Side-chain swaps in an antibody Fv against UPF0102 protein E7355_03650

The target was UPF0102 protein E7355_03650 from a Clostridiales bacterium, and the binder was an antibody Fv. All structures and binding effects described here were computed, and none was measured in an experiment.

Target sequence: MSNSPQDVYKKVLGKKGEKAVEKHLKKAGMKILYRNFQTPFGEADLIAEDNDEVVFIEVKTRTTENFGSGAEAVGKTKQQRYYKIAQYYGLQTGVEVNARFDVAEVSADLQINYYKNAF

Starting design: VH: EVQLVESGGGLVQPGGSLRLSCVASGLTKRYALMSWVRQAPGKGLEWVSAIIRFLNTTYYSDSVKGRFTISRDSSMNTLYLQMDSLRVEDTAVYFCARDFTENKPPGEPPYSSIYYWGQGTLVTVSS VL: QSVVTQPPSVSAAPGQKVTISCSGGSFGDGGNIVSWYQQLPGTAPKLLIYDNSKRPSGIPDRFSGSKSGTSATLDITGLQTGDEADYYCGTLDYTEFKGVFGGGTKLTVL

Predicted structure:
Amino acid sequence: MSNSPQDVYKKVLGKKGEKAVEKHLKKAGMKILYRNFQTPFGEADLIAEDNDEVVFIEVKTRTTENFGSGAEAVGKTKQQRYYKIAQYYGLQTGVEVNARFDVAEVSADLQINYYKNAF
Amino acid sequence: EVQLVESGGGLVQPGGSLRLSCVASGLTKRYALMSWVRQAPGKGLEWVSAIIRFLNTTYYSDSVKGRFTISRDSSMNTLYLQMDSLRVEDTAVYFCARDFTENKPPGEPPYSSIYYWGQGTLVTVSS
Amino acid sequence: QSVVTQPPSVSAAPGQKVTISCSGGSFGDGGNIVSWYQQLPGTAPKLLIYDNSKRPSGIPDRFSGSKSGTSATLDITGLQTGDEADYYCGTLDYTEFKGVFGGGTKLTVL
């Protein structure tokens, strides 16, 4: 199945965006624990360690077609999915630390708007 | 060797309260989940409540939700079950239980096996 | 509500083999992990099988477990009179993060 040029562009931007977020996290002193962490409730894009917290990061890519500025709210359904992903992570790892849920917005020029404790 | 020792069981009237304790001792390599499992006389095992170490998330069976409260004190390695508004059907031996978690590849379900069991403490709810 | 079904009883003579089944709809849908427990009369349960088929240290290999689809089995070969016990399967219901046990199977060694 062939994809339109716009579909290919969005996929390439998404992959480059995730790498840009990873660089941002590393520069901020965070340690990447998992990429694309799979659970029965869905996938977490990035999981990182920030001091004594496990951070679940939703990566959002923006295109020129997304005219909003600032953080776009993560919907209630997706928030509850992330909470279940975090519970699953805790059952799998047995760690005893706090969790945090962040959002990384990536623009077309790979600039990062990072929102700590977004939900 | 890990040992789990329950206490706090006894005879209580309907509507009364009891607090169960479970003290763990011995070397513990890894665990994610602590739980209470009960067994009424002549009946099977019934899961009652659990607490996950990560975020101290608590879960309850429908039969006890709103009446029982699970908690823990990590500094004392102790698990508690506060039982309020007790009913005759709560009569059972209550076992303290702890899992044994092994690292698994991402995407595979965690182990939810109860590896360690206490000896149980009897709760009798009777007029 | 998850329902996990076990036969209420099984029996066989010493030296023989028995199979105890455990089935429920949730076993196949979420990739649930099945464990088996032995409860000798008057004692606390003991873990026999975890992760569908693995044995803890000290459990002899005449106890074996398997899982396929919505069903799991515990096989006991070389039955001994000391194997008379109640046997439970158990799992975690990943839709609600709640533990679930089968109703138990009483093994009689005749």

Residues are numbered sequentially along each chain, not by an antibody scheme. In the starting model, the Fv gathered around a target helix carrying Q87, Y88, L91 and Q92. Target L91 lay at the centre, surrounded by VH A32, L33, I52 and P110 and by VL F97. From CDR-H2, VH F54 nestled among target F56, A86, Y89, G90, V95, V97 and A99, while CDR-H3 reached target Y34 and F37 through VH P106.

Polar contacts accompanied this packing. VH R53 and R72 formed salt bridges with target E96, VH Y59 hydrogen-bonded to target Q87, and VH R30 and R53 bonded to the target backbone at T93 and G94, respectively. Each trial was built on and compared with the template, meaning the best design up to that point.

1. The binder with VH T101V was predicted to outbind the starting design. This CDR-H3 threonine had only grazed target L91 and Q92, whereas valine settled against target T93. The swap replaced a hydroxyl with a methyl group while keeping the branched shape, which probably suited nonpolar contact at the end of the helix. A backbone hydrogen bond from VL T95 to target K84 was lost without cancelling the gain. The variant became the template.

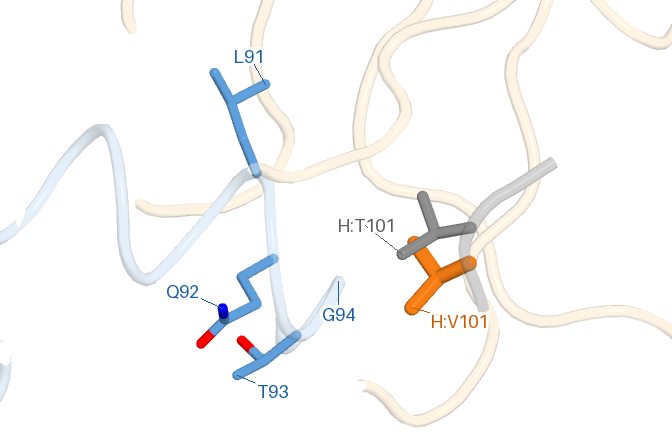
VH T101V, with the old side chain in gray, the new one in orange, and target L91, Q92, T93 and G94 in blue. In every panel, a dashed line is a polar contact in that particular model; some don't hold up in repeat predictions, and the text doesn't count them.

2. Predicted affinity after VH E108L stood below that of the template. Both glutamate and leucine at this CDR-H3 position bonded to target Q92 through the backbone, and VH P105 gained a similar bond, so the contacts did not explain the decline. One possibility is that a well-solvated charge gave way to a greasy side chain with nothing to cover it in this pose. The swap was dropped.

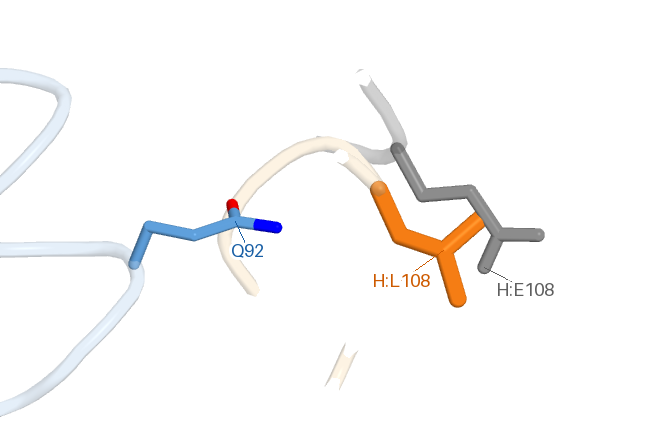
VH E108L beside target Q92.

3. The modelled effect of VL F97W on affinity was detrimental. The CDR-L3 phenylalanine had lain against target F41, K84, Q87 and L91. Tryptophan kept all but K84 and added a hydrogen bond to Q87, while the VH E108 backbone gained one to target Y88. However, VL Y94 lost its packing against Y88. The larger ring may have disturbed a fit worth more than the new bonds, and phenylalanine stayed.

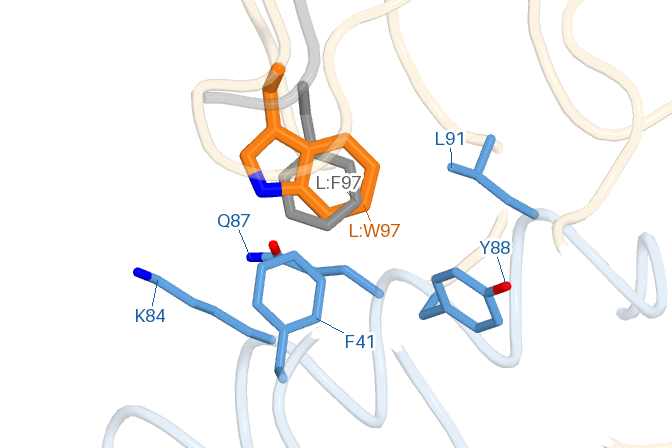
VL F97W among target F41, K84, Q87, Y88 and L91.

4. The binder with VH P110V was predicted to underperform the template by a wide margin. In CDR-H3, this proline had rested on target Y88, L91 and Q92. The variant could not be placed reliably on the target, leaving its contacts unknown. Valine is similar in size but lacks the ring that restrains the backbone, so a loss of loop shape was a plausible cause. The template was unchanged.

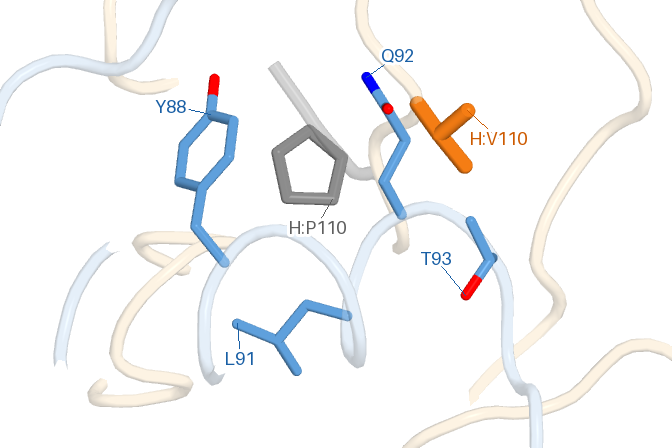
VH P110V laid onto the earlier design's pose, with target Y88, L91, Q92 and T93.

5. Computed affinity after VH P110L/VL F97L stood far below that of the template. The proline had touched target Y88, L91 and Q92, and the phenylalanine target F41, K84, Q87 and L91, so both swaps altered the surroundings of L91. No trustworthy pose emerged. Losing the proline might have been enough, given trial 4, but the cost of losing the aromatic ring could not be separated out. Neither swap was kept.

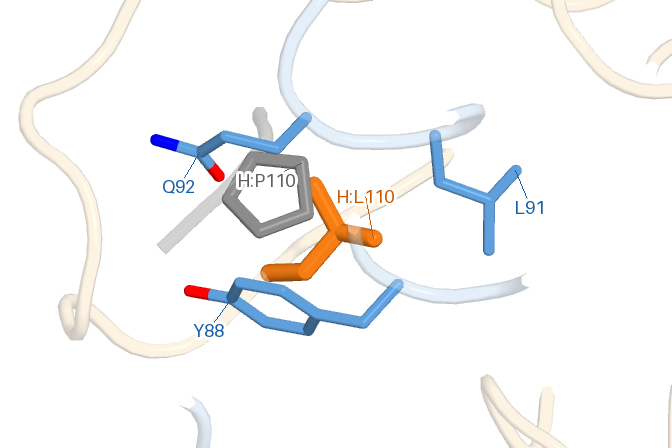
VH P110L with target Y88, L91 and Q92.

6. The predicted effect of VH L55W/E108T on affinity was strongly detrimental. In the template, VH L55 of CDR-H2 leaned on target strand residues N98 and A99, and the VH E108 backbone bonded to target Q92. The variant's placement was too uncertain to interpret. Tryptophan may have been too bulky beside VH F54, or branched threonine may have changed the path of CDR-H3. Both were discarded.

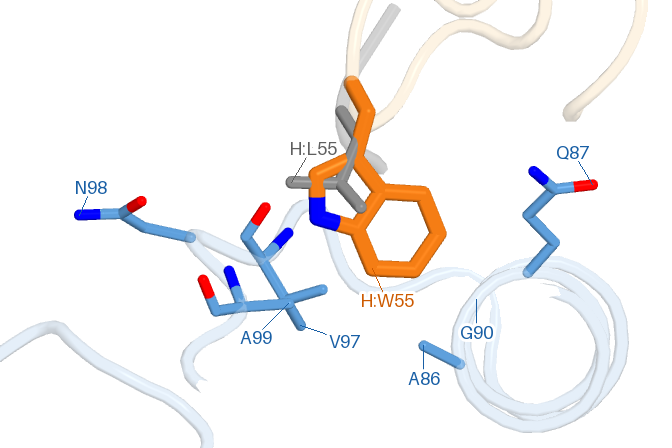
VH L55W near target A86, Q87, G90, V97, N98 and A99.

7. The binder with VH A32V/P110W was computed to fall far short of the template. VH A32 in CDR-H1 had touched target L91, as had VH P110 along with target Y88 and Q92. Again there was no dependable pose. Enlarging both residues could have crowded the helix, although the common thread with trials 4 and 5 was removal of the proline, whatever the size of its replacement. The pair was set aside.

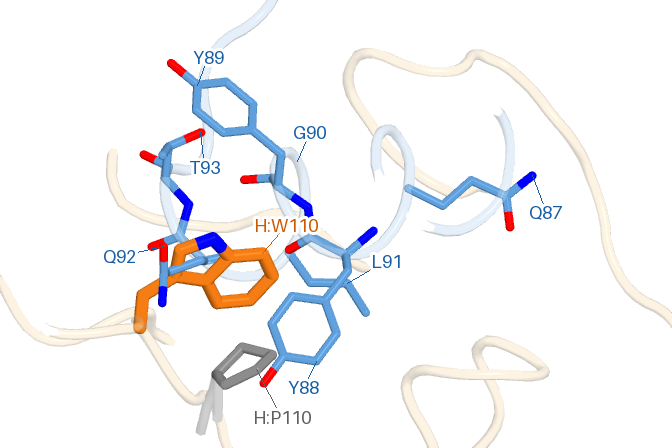
VH P110W laid onto the earlier design's pose, with target residues Q87 through T93.

8. Predicted affinity after VH I52L/P109S stood above that of the template. Isoleucine in CDR-H2 had contacted target L91, and leucine reached both L91 and Q87. At VH 109 in CDR-H3, serine only brushed target Y88, as proline had. Shifting the branch point at VH 52 may have improved the fit against the helix, but serine could also have relaxed its loop, and neither was tested alone. Both entered the template.

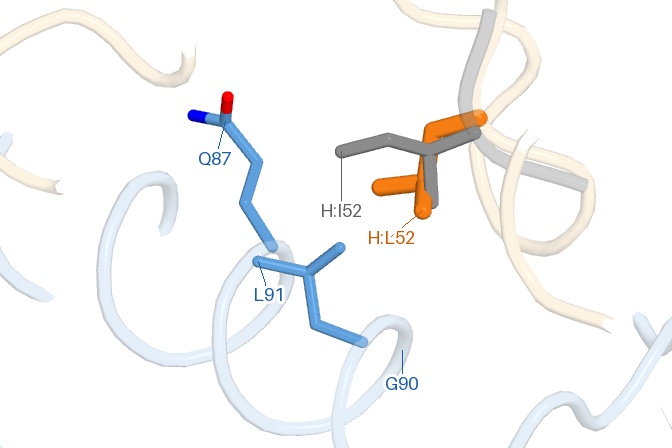
VH I52L beside target Q87, G90 and L91.

9. The modelled effect of VH Y111P/VL G31Y/VL Y94F on affinity was beneficial. Neither VH Y111 in CDR-H3 nor VL G31 in CDR-L1 had made lasting contact with the target. Now the proline sat on target Y88, L91 and Q92, and the new tyrosine covered target T39, P40 and Y88. In CDR-L3, VL 94 traded target L91 for P40 and Y88. Elsewhere, VH P106 gained target T93 and the VH S109 backbone bonded to target Q92, which VH P110 no longer touched. Rings pack well against proline and tyrosine, so enclosing target P40 and Y88 was a likely benefit, though no single swap could be credited. All three were carried forward.

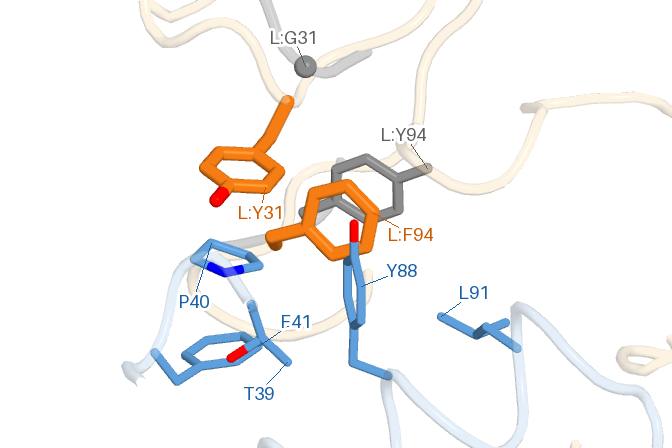
VL Y94F and VL G31Y with target T39, P40, F41, Y88 and L91.

10. The binder with VH T57I/E108L was predicted to roughly match the template. In CDR-H2, isoleucine pressed against target Q87, which threonine had only skimmed. VH E108 had no stable contact in this template, while leucine met target Q38 and T39 and made a backbone hydrogen bond to target Y88. However, VH P111 and VL Y31 both lost their packing on Y88, so gains and losses may have cancelled. Neither swap was adopted.

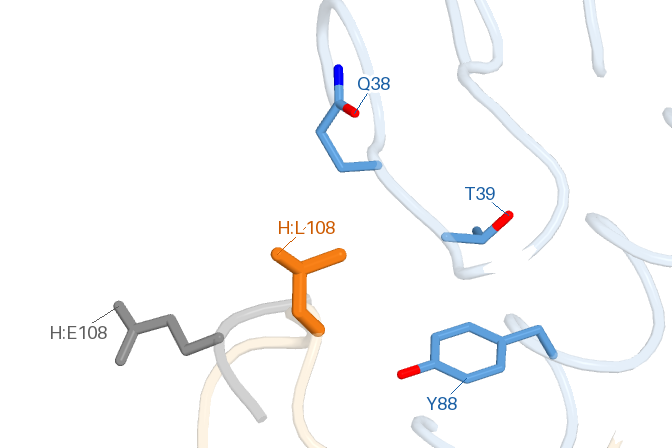
VH E108L with target Q38, T39 and Y88, the old binder laid onto the new pose.

11. Computed affinity after VH K104D stood about level with that of the template. Neither lysine nor aspartate at this CDR-H3 position held a persistent contact with the target, which probably explained why even a charge reversal mattered so little. Lysine was retained.

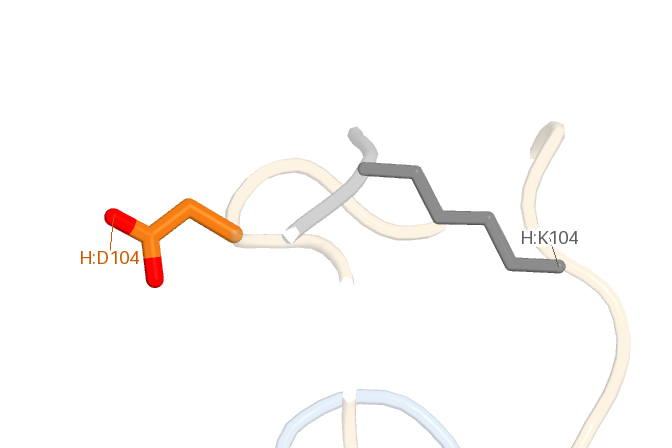
VH K104D, the old binder laid onto the new pose, with no target residue close enough to draw.

12. Essentially no effect on affinity was expected from VH T57I/D99E/P106S. Isoleucine again firmed up a glancing contact with target Q87. In CDR-H3, glutamate just reached target L91, where aspartate had made no regular contact. VH P106 had spanned target Y34, F37, Q92 and T93, but serine kept only F37. The backbone bond to target Q92 passed from VH S109 to E108, packing on target Y88 passed from VH P111 to P110, and VL F94 lost target P40. The interface seemed to rearrange without net benefit, and the template stayed as it was.

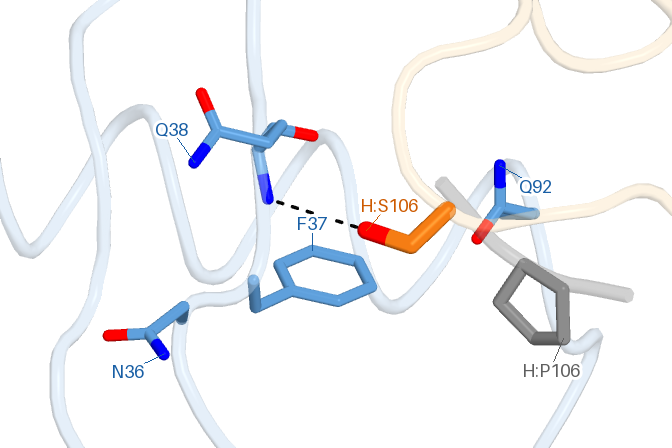
VH P106S with target N36, F37, Q38 and Q92, the old binder laid onto the new pose.

13. The binder with VH S109R/VL F94W was modelled as about equal to the template. Arginine preserved serine's hydrogen bond to target Q92, understandably for a bond made by the backbone. Tryptophan kept phenylalanine's contact with target Y88 but exchanged P40 for F41 and L91, apparently trading one nonpolar patch for a comparable one. The swaps were not taken up.

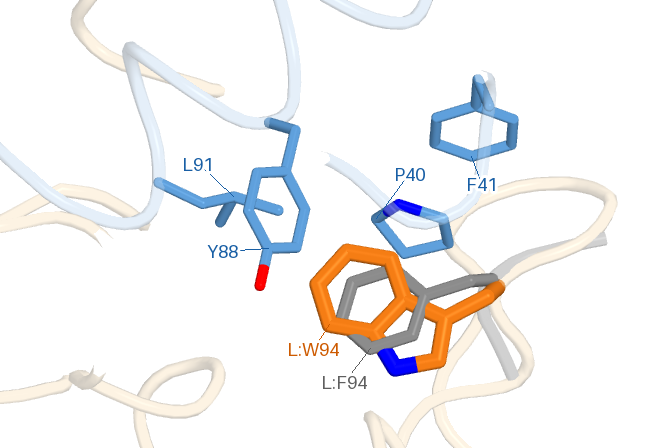
VL F94W among target P40, F41, Y88 and L91.

14. Predicted affinity after VH P106S alone stood roughly level with that of the template. Serine stayed against target Y34 and F37 but gave up proline's contacts with target Q92 and T93. As in trial 12, this suggested that those contacts added little and that the loop could manage without a ring here. The template kept its proline.

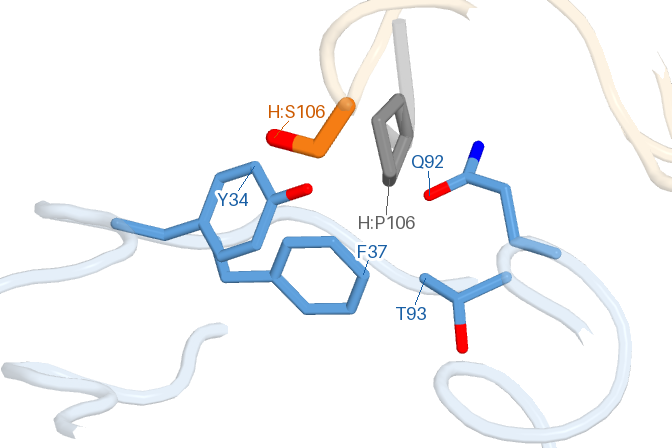
VH P106S with target Y34, F37, Q92 and T93.

The best design overall was the template from trial 9, carrying VH I52L/T101V/P109S/Y111P and VL G31Y/Y94F. It was predicted to bind far better than the starting design, and its interface was modelled with confidence.

Final design: VH: EVQLVESGGGLVQPGGSLRLSCVASGLTKRYALMSWVRQAPGKGLEWVSAILRFLNTTYYSDSVKGRFTISRDSSMNTLYLQMDSLRVEDTAVYFCARDFVENKPPGESPPSSIYYWGQGTLVTVSS VL: QSVVTQPPSVSAAPGQKVTISCSGGSFGDGYNIVSWYQQLPGTAPKLLIYDNSKRPSGIPDRFSGSKSGTSATLDITGLQTGDEADYYCGTLDFTEFKGVFGGGTKLTVL

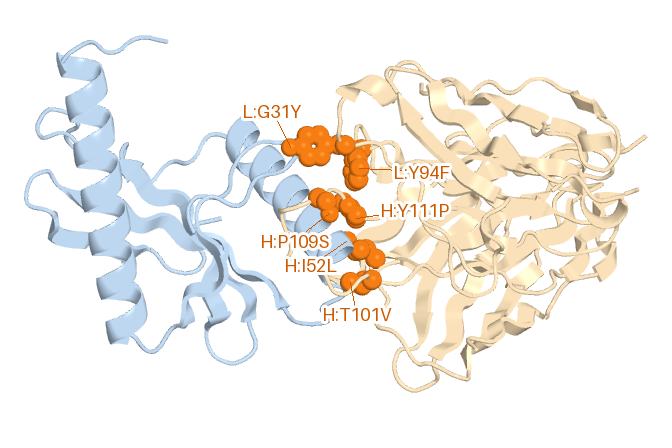
The whole final complex, with the target in pale blue, the binder in pale orange, and side chains that differ from the start as orange spheres.

Against this target, the predictions favored close nonpolar packing around the helix bearing Q87, Y88, L91 and Q92. Target L91 was enclosed by small or medium side chains at VH A32, L33, L52 and P111 and VL L92, together with the ring of VL F97. Valine at VH 101, against target T93, was the only swap shown to help by itself. VH L52 and P111 and the aromatic rings at VL 31 and 94, over target P40 and Y88, were favored as parts of combinations. VH F54 in its hydrophobic pocket, VH Y59 at target Q87, and the arginines at VH 30, 53 and 72 along target T93 to E96 featured in both the starting and final interfaces, though no alternatives were tried.

The predictions argued most strongly against replacing VH P110, since every variant lacking it fared far worse, whereas the prolines at VH 106 and 109 could give way to serine. They also disfavored tryptophan at VL 97, the VH L55W/E108T pair, and VH E108L on its own. Extra contacts or hydrogen bonds brought no predicted gain in affinity when existing packing on target Y88 was lost in exchange.